Scientist: The target is a sigma factor from Bacillales: MNIKLGLVARAKAGDSDAFQMLIHQEKANLYKMAFVYTRNEDDALEVFQETVYKALISISTLKDDQYVTTWLTRVLINTSVQHRGSGLSFRGLV

The starting binder is an antibody Fv: VH: QVQLVQSEAEVKKPGSSVKVSCKASGGTFSILIISWVRQAPGQGLEWMGGIFPILDKANYAQKFQGRVTITADKSTSTAYMELSSLRSEDTAVYYCARGSFLGLSIKFSAMAYWGQGTLVTVSS VL: DIQMTQSPSSLSASVGDRVTITCRASQSIKNALNWYQQKPGKAPKLLIYAAKKLESGVPSRFSGSGSGTDFTLTISSLQPEDFATYYCQQTNPRQRTFGQGTKVEIK

Here is the predicted structure of the unmutated complex.
Amino acid sequence: MNIKLGLVARAKAGDSDAFQMLIHQEKANLYKMAFVYTRNEDDALEVFQETVYKALISISTLKDDQYVTTWLTRVLINTSVQHRGSGLSFRGLV
Amino acid sequence: QVQLVQSEAEVKKPGSSVKVSCKASGGTFSILIISWVRQAPGQGLEWMGGIFPILDKANYAQKFQGRVTITADKSTSTAYMELSSLRSEDTAVYYCARGSFLGLSIKFSAMAYWGQGTLVTVSS
Amino acid sequence: DIQMTQSPSSLSASVGDRVTITCRASQSIKNALNWYQQKPGKAPKLLIYAAKKLESGVPSRFSGSGSGTDFTLTISSLQPEDFATYYCQQTNPRQRTFGQGTKVEIK
């Protein structure tokens, strides 16, 4: 917990190494969630990368650092929903 | 200030393997896709595959499946492409390229940053 | 696999000309298309992504249009530095395919 909160504080201040370390800690959960929504490995990778980008540009707006995991998960879910509407459809998964 | 610096040109014999390196600087290596694209003399661009370093997941063009291995070392910010069973038609310039973040739905495909290219010559 | 066909394969033009290059996908790719410029001995340079969006630092004389299967790169007034080969690329994560290229030469 303390190590993660230190990474969040550094990432919010623009430390890109800290941000990458934070994403490394969260990657298994985030990728699993992306796959649940996309049901396709290539689409899951795309959603994951977009989630990471959105988090990078907006982590400074995270009000309470201890909720970073919940916040990242919400960014991913919103990204997955937007990806379904992009026209690169999930229909091939059925 | 993102730079991709590739290893030096190589001359190889048919049937051998080559491993080209691509060192990234000035960016967020682990969280961006590194792609490999080749160009034979006088020919067009050909996508070979790519890797997402943080997940250690690579994908490959069907043409190269089974002959190409793409890897990444996050500790050195370096991607590698190894092509085996070399033939004369594998003579080409091999580029690494990085996708870009654009504030948009990212398609792993907008290759905004390119290495300088590595010439691999396959001759007997 | 999605095939990408560019036309023409080459063209000759003069400084100041309006140049149009087309790219056709064998099936719909919506807006998942990029355009690159390449000069001899150099790595490609990204011009346009997502069919229509201009990359930072690219002059406004370059524009992209189209969606679905038919895409166009337009150079509104050709400059001396624009003589190069141009490639489209479809950006479907499962397949990534370049067109065969269009060489723009000095008339």

How does it sit?

Colleague: All structures and binding effects here are computed, not measured. Numbering is sequential along each chain; binder residues are marked heavy or light, and the rest are the target's.

The heavy chain makes most of the contact, against the target's helices. In CDR-H1, heavy S30 hydrogen-bonds to Q20, and heavy I31 rests on F19, Q20 and V52. In CDR-H2, heavy F52, I54 and L55 gather around F48. CDR-H3 reaches Y53, while light R94 forms a salt bridge with D43.

Scientist: Call the best design so far the parent. What does heavy G103W do?

Colleague: Predicted affinity is about the same. This CDR-H3 glycine only grazes Y53, and tryptophan, for all its size, finds no stable contact. The parent stays.

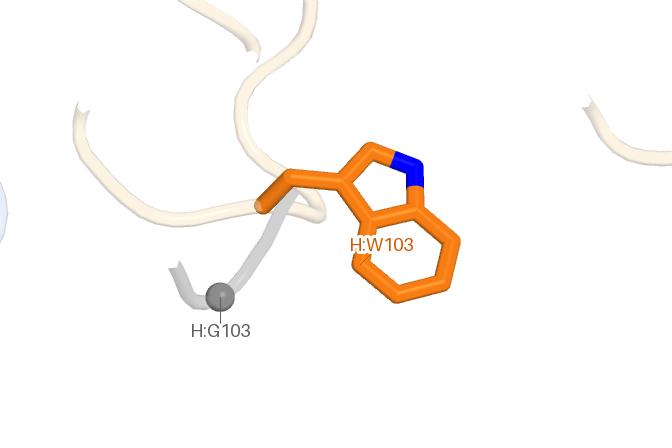
Heavy G103W, with the old side chain gray and the new orange; target residues, blue in close-ups, are too distant to appear here. Only one of the repeated predictions is pictured each time, with dashes for its possible hydrogen bonds; the discussion ignores those that don't recur across predictions.

Scientist: And heavy I54L?

Colleague: The mutant is predicted to bind worse. Leucine keeps isoleucine's contacts with I23, H24 and F48 and the backbone hydrogen bond to K27, and adds packing against K27. But the pose moves, and heavy I31 loses Q20. Isoleucine's branching may fit better, and it stays.

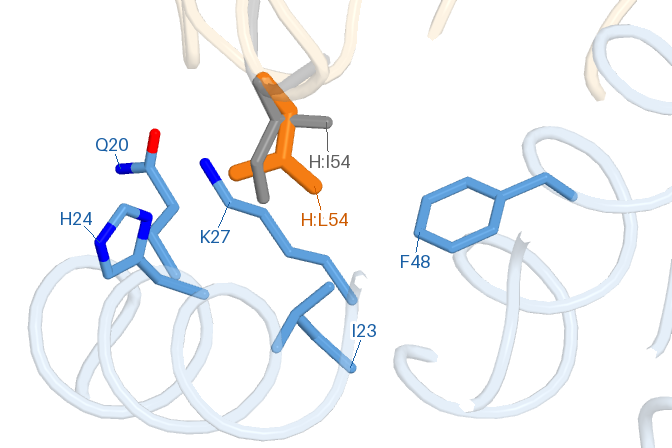
Heavy I54L among target Q20, I23, H24, K27 and F48.

Scientist: What about heavy F101N?

Colleague: Predicted binding hardly changes, so the edit is dropped. The CDR-H3 ring lies against Y53 and L56, whereas asparagine holds no lasting contact. Light K30 gains packing with S86, which might compensate.

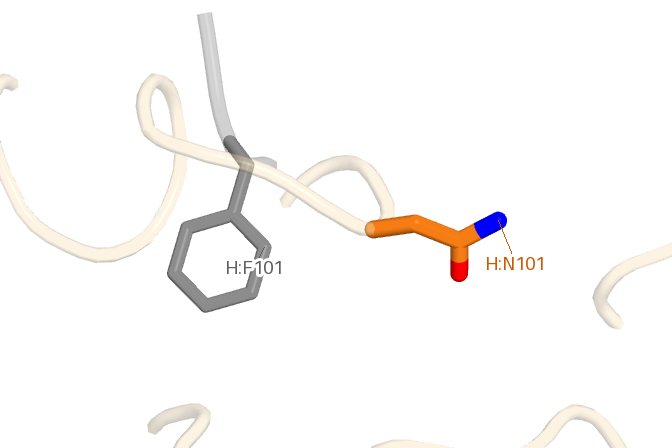
Heavy F101N, with the old binder overlaid on the new pose.

Scientist: And heavy F101I?

Colleague: Predicted affinity stays about level, and the parent stands. Isoleucine keeps L56 but loses Y53 in a shifted pose. Both substitutions suggest that this ring is dispensable.

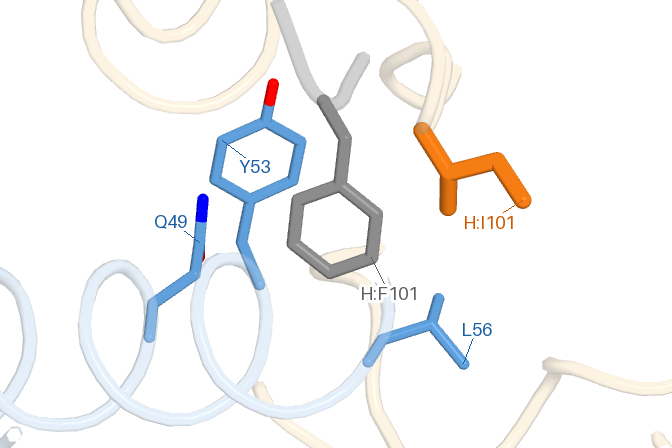
Heavy F101I beside target Q49, Y53 and L56.

Scientist: What happens with heavy L32I and L55D together?

Colleague: Predicted affinity falls sharply, and neither is kept. Heavy L32 has no stable target contact, but heavy L55 lies against K27, Y31 and F48. The mutant cannot be placed reliably, so its contacts are unknown. Burying a charge beside aromatic rings is plausibly costly, though the pair does not isolate that.

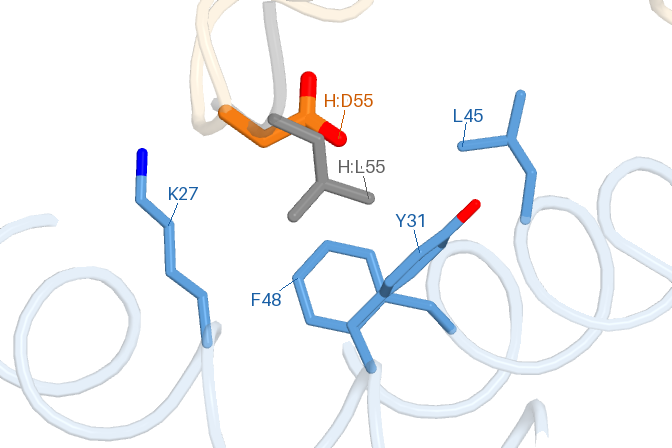
Heavy L55D with target K27, Y31, L45 and F48.

Scientist: How about heavy S30I with I33Y?

Colleague: That is a poorer predicted binder, so the parent stays. Isoleucine trades serine's hydrogen bonds to Q20 for packing, and tyrosine only brushes Q49, where heavy I33 packs. Either CDR-H1 loss could outweigh heavy F108's new contact with E50.

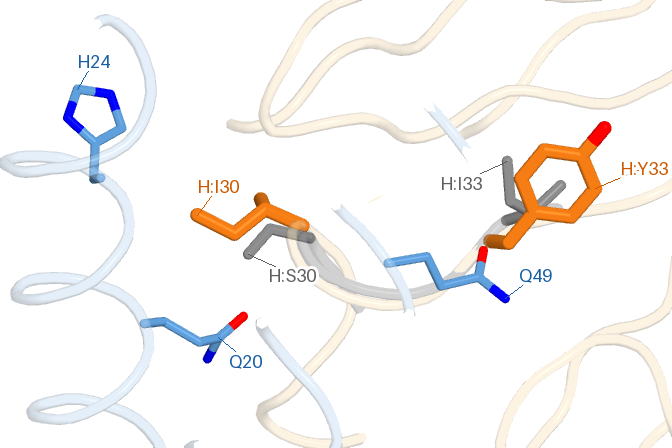
Heavy S30I and I33Y near target Q20, H24 and Q49.

Scientist: Heavy K107A?

Colleague: It leaves predicted binding much as it is and is not adopted. Lysine and alanine both merely skim E46, so this CDR-H3 charge seems to contribute little in this parent.

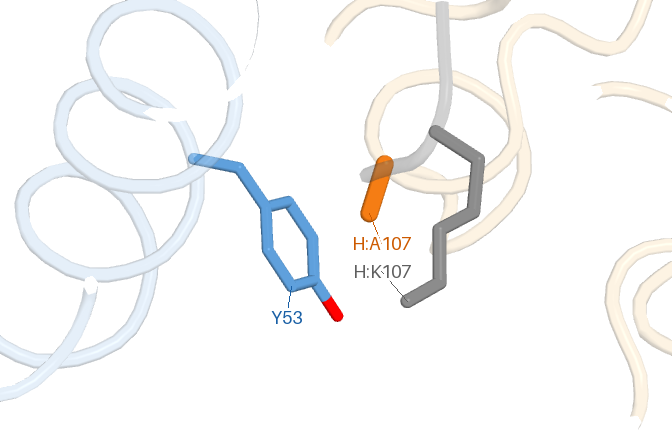
Heavy K107A near target Y53, with the old binder overlaid on the new pose.

Scientist: What of heavy L55I with light K30H?

Colleague: The pair is predicted to impair binding and is discarded. Isoleucine retains K27, Y31 and F48 and adds L45. In CDR-L1, histidine settles against L88, whereas lysine grazes S86 and G87. These contacts don't explain the decline.

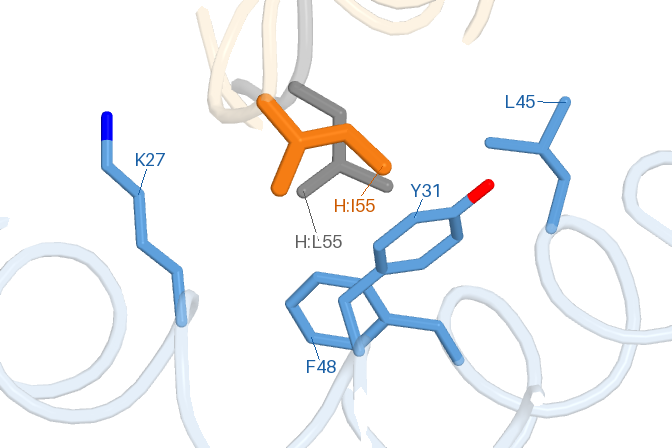
Heavy L55I with target K27, Y31, L45 and F48.

Scientist: And heavy I33T with L102R?

Colleague: Predicted affinity rises, and this mutant becomes the parent. The smaller, polar threonine keeps only a faint touch on Q49, and heavy position 102 has no stable contact before or after. The pose shifts, perhaps seating the binder better, but neither edit can be credited alone.

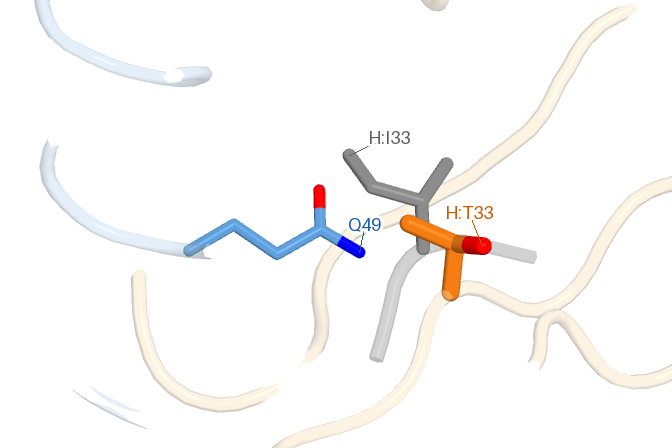
Heavy I33T beside target Q49.

Scientist: What does heavy T33H do from there?

Colleague: It is predicted to bind worse, so threonine stays. Both residues only brush Q49, but the pose moves. A ring may be awkward here, which would also fit the earlier tyrosine mutant.

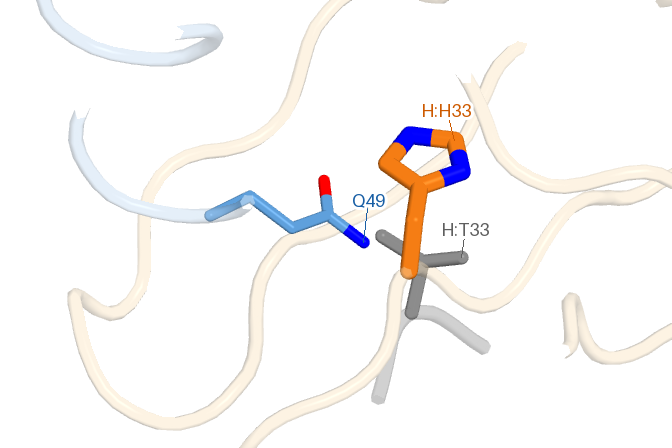
Heavy T33H beside target Q49.

Scientist: Heavy T28I?

Colleague: Predicted affinity is essentially unchanged, as is the parent. This CDR-H1 threonine rests on Q20; isoleucine also reaches S16 and L56 in a shifted pose. Wider contact need not bring a gain.

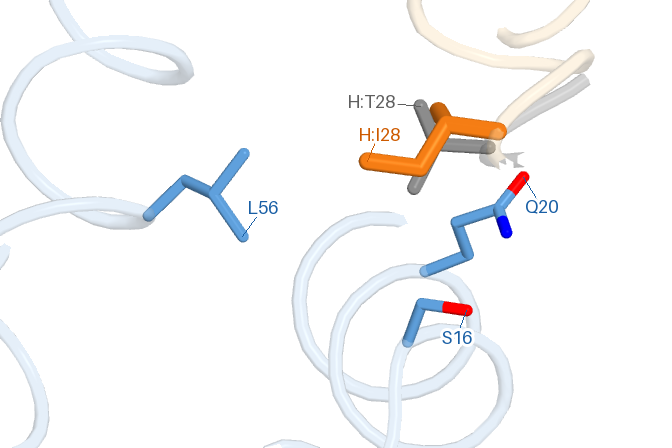
Heavy T28I with target S16, Q20 and L56.

Scientist: What about heavy F29T plus I106H?

Colleague: The mutant is a far poorer predicted binder and is dropped. Heavy position 29 loses its backbone hydrogen bond to Q20. Heavy I106 lies against E46 in this parent, while histidine scarcely reaches Y53. The pose moves, and gains elsewhere, including a restored salt bridge from light R94 to D43, apparently fail to compensate.

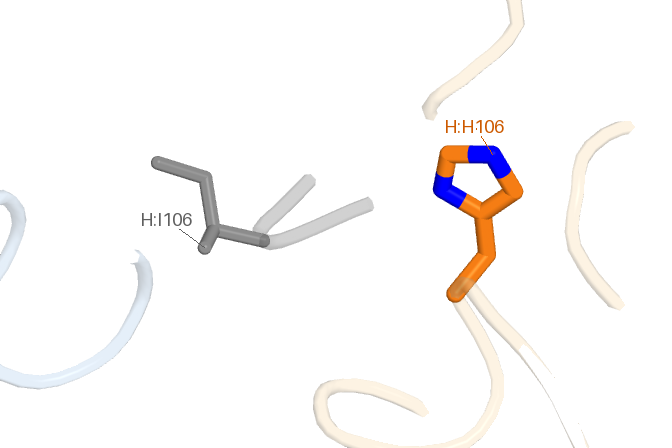
Heavy I106H, with the old binder overlaid on the new pose.

Scientist: And heavy L55E alone?

Colleague: Predicted affinity falls steeply, so leucine stays. No reliable pose emerges to compare with leucine's packing on K27, Y31 and F48. As with aspartate, the patch seems to reject an acid despite the nearby K27.

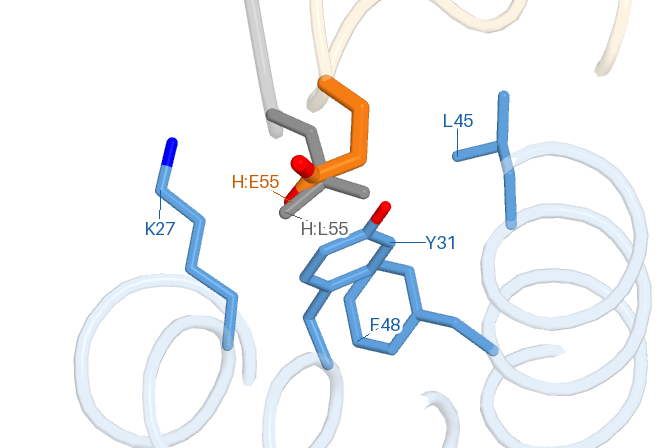
Heavy L55E with target K27, Y31, L45 and F48.

Scientist: How does heavy T28L fare?

Colleague: It is predicted to improve binding and joins the parent. Packing moves from Q20 to S16 as the pose adjusts. The contacts don't reveal why leucine helps where isoleucine does not.

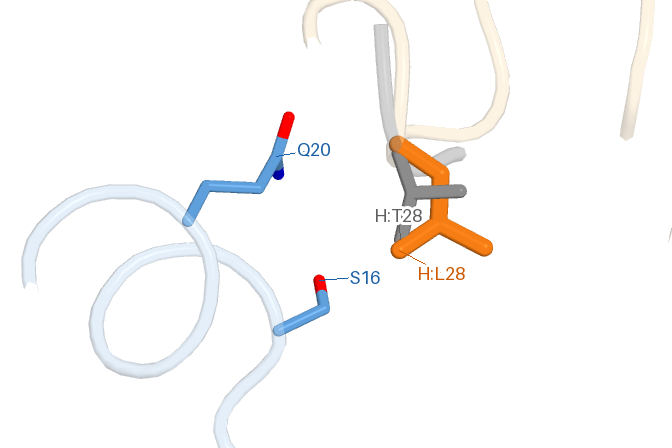
Heavy T28L with target S16 and Q20.

Scientist: Heavy F101L with L104V?

Colleague: Predicted binding is about even, and neither carries forward. Heavy L101 keeps L56 but loses Y53, and valine gives up heavy L104's faint touches on E50 and Y53. The pose shifts and heavy I54 loses F48, yet these losses appear tolerated.

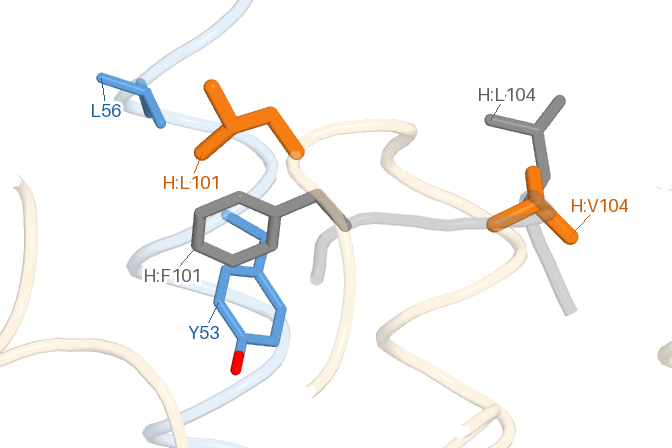
Heavy F101L and L104V near target Y53 and L56.

Scientist: What about heavy L55Y with F108W?

Colleague: This mutant is predicted to bind far worse, so the parent stands. Tyrosine keeps leucine's partners, adds L45 and hydrogen-bonds to the K27 backbone. Tryptophan packs against E46 and Q49, while phenylalanine only skims the target. The pose changes and heavy K57 loses Y31, so the added bulk may disturb the fit, though either edit could be responsible.

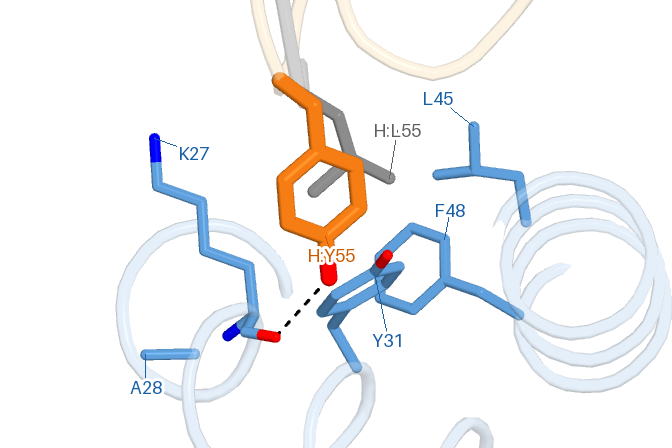
Heavy L55Y among target K27, A28, Y31, L45 and F48.

Scientist: And heavy I106F?

Colleague: It is a better predicted binder and becomes the parent. By now heavy I106 has no stable contact, whereas phenylalanine spans Q49, E50 and Y53. The pose shifts, and heavy K107 gains a salt bridge with E50. The broad ring probably covers helix surface that isoleucine misses.

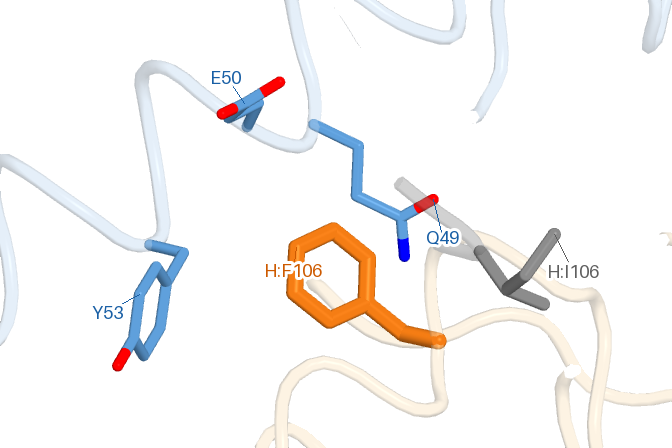
Heavy I106F with target Q49, E50 and Y53, with the old binder overlaid on the new pose.

Scientist: What do heavy F52N and light P93H do?

Colleague: Together they are predicted to impair binding severely, and both are dropped. Asparagine only grazes F48 and Q49, where phenylalanine packs, and histidine in CDR-L3 loses proline's contact with R91. In the altered pose, heavy F29 loses its hydrogen bond to Q20 and heavy L55 loses K27. Light R96 gains a salt bridge with E46, and heavy K74 escapes the like charge of K27, but the losses seem to dominate.

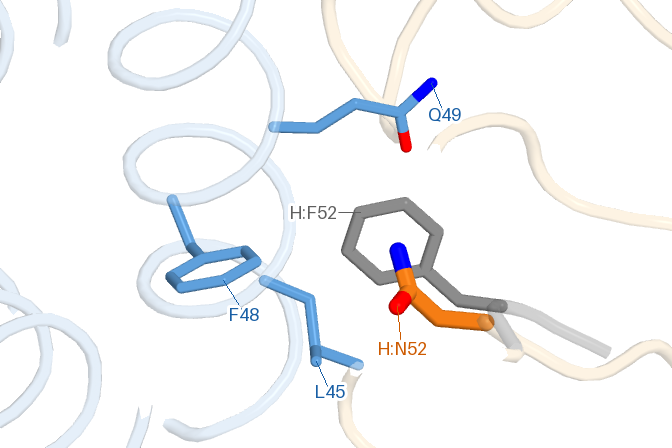
Heavy F52N with target L45, F48 and Q49.

Scientist: Which design is best overall?

Colleague: The one carrying heavy T28L, I33T, L102R and I106F, predicted to bind far better than the start: VH: QVQLVQSEAEVKKPGSSVKVSCKASGGLFSILTISWVRQAPGQGLEWMGGIFPILDKANYAQKFQGRVTITADKSTSTAYMELSSLRSEDTAVYYCARGSFRGLSFKFSAMAYWGQGTLVTVSS VL: DIQMTQSPSSLSASVGDRVTITCRASQSIKNALNWYQQKPGKAPKLLIYAAKKLESGVPSRFSGSGSGTDFTLTISSLQPEDFATYYCQQTNPRQRTFGQGTKVEIK

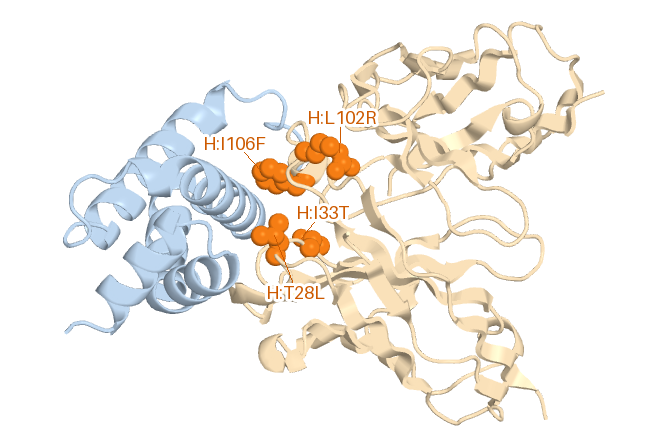
The final complex, with the target pale blue, the binder pale orange and side chains that differ from the start as orange spheres.

Scientist: So what does this target want from a binder?

Colleague: The predictions favor a closely fitted hydrophobic cluster of heavy F52, I54 and L55 around F48. Beside it, in a confidently modelled interface, heavy F29 and S30 hydrogen-bond to Q20, and heavy I31 covers F19 and V52. The light chain adds contacts with F90 and R91 and a salt bridge from light R94 to D42.

They also favor phenylalanine at heavy 106 across Q49, E50 and Y53, with heavy K107 pairing with E50, and leucine at heavy 28. Threonine does better than histidine at heavy 33, while heavy 101 is tolerant.

They argue against acids at heavy 55 and leucine at heavy 54. Paired edits also suggest avoiding reshaping heavy 55, removing the heavy F52 ring or sacrificing the hydrogen bonds to Q20.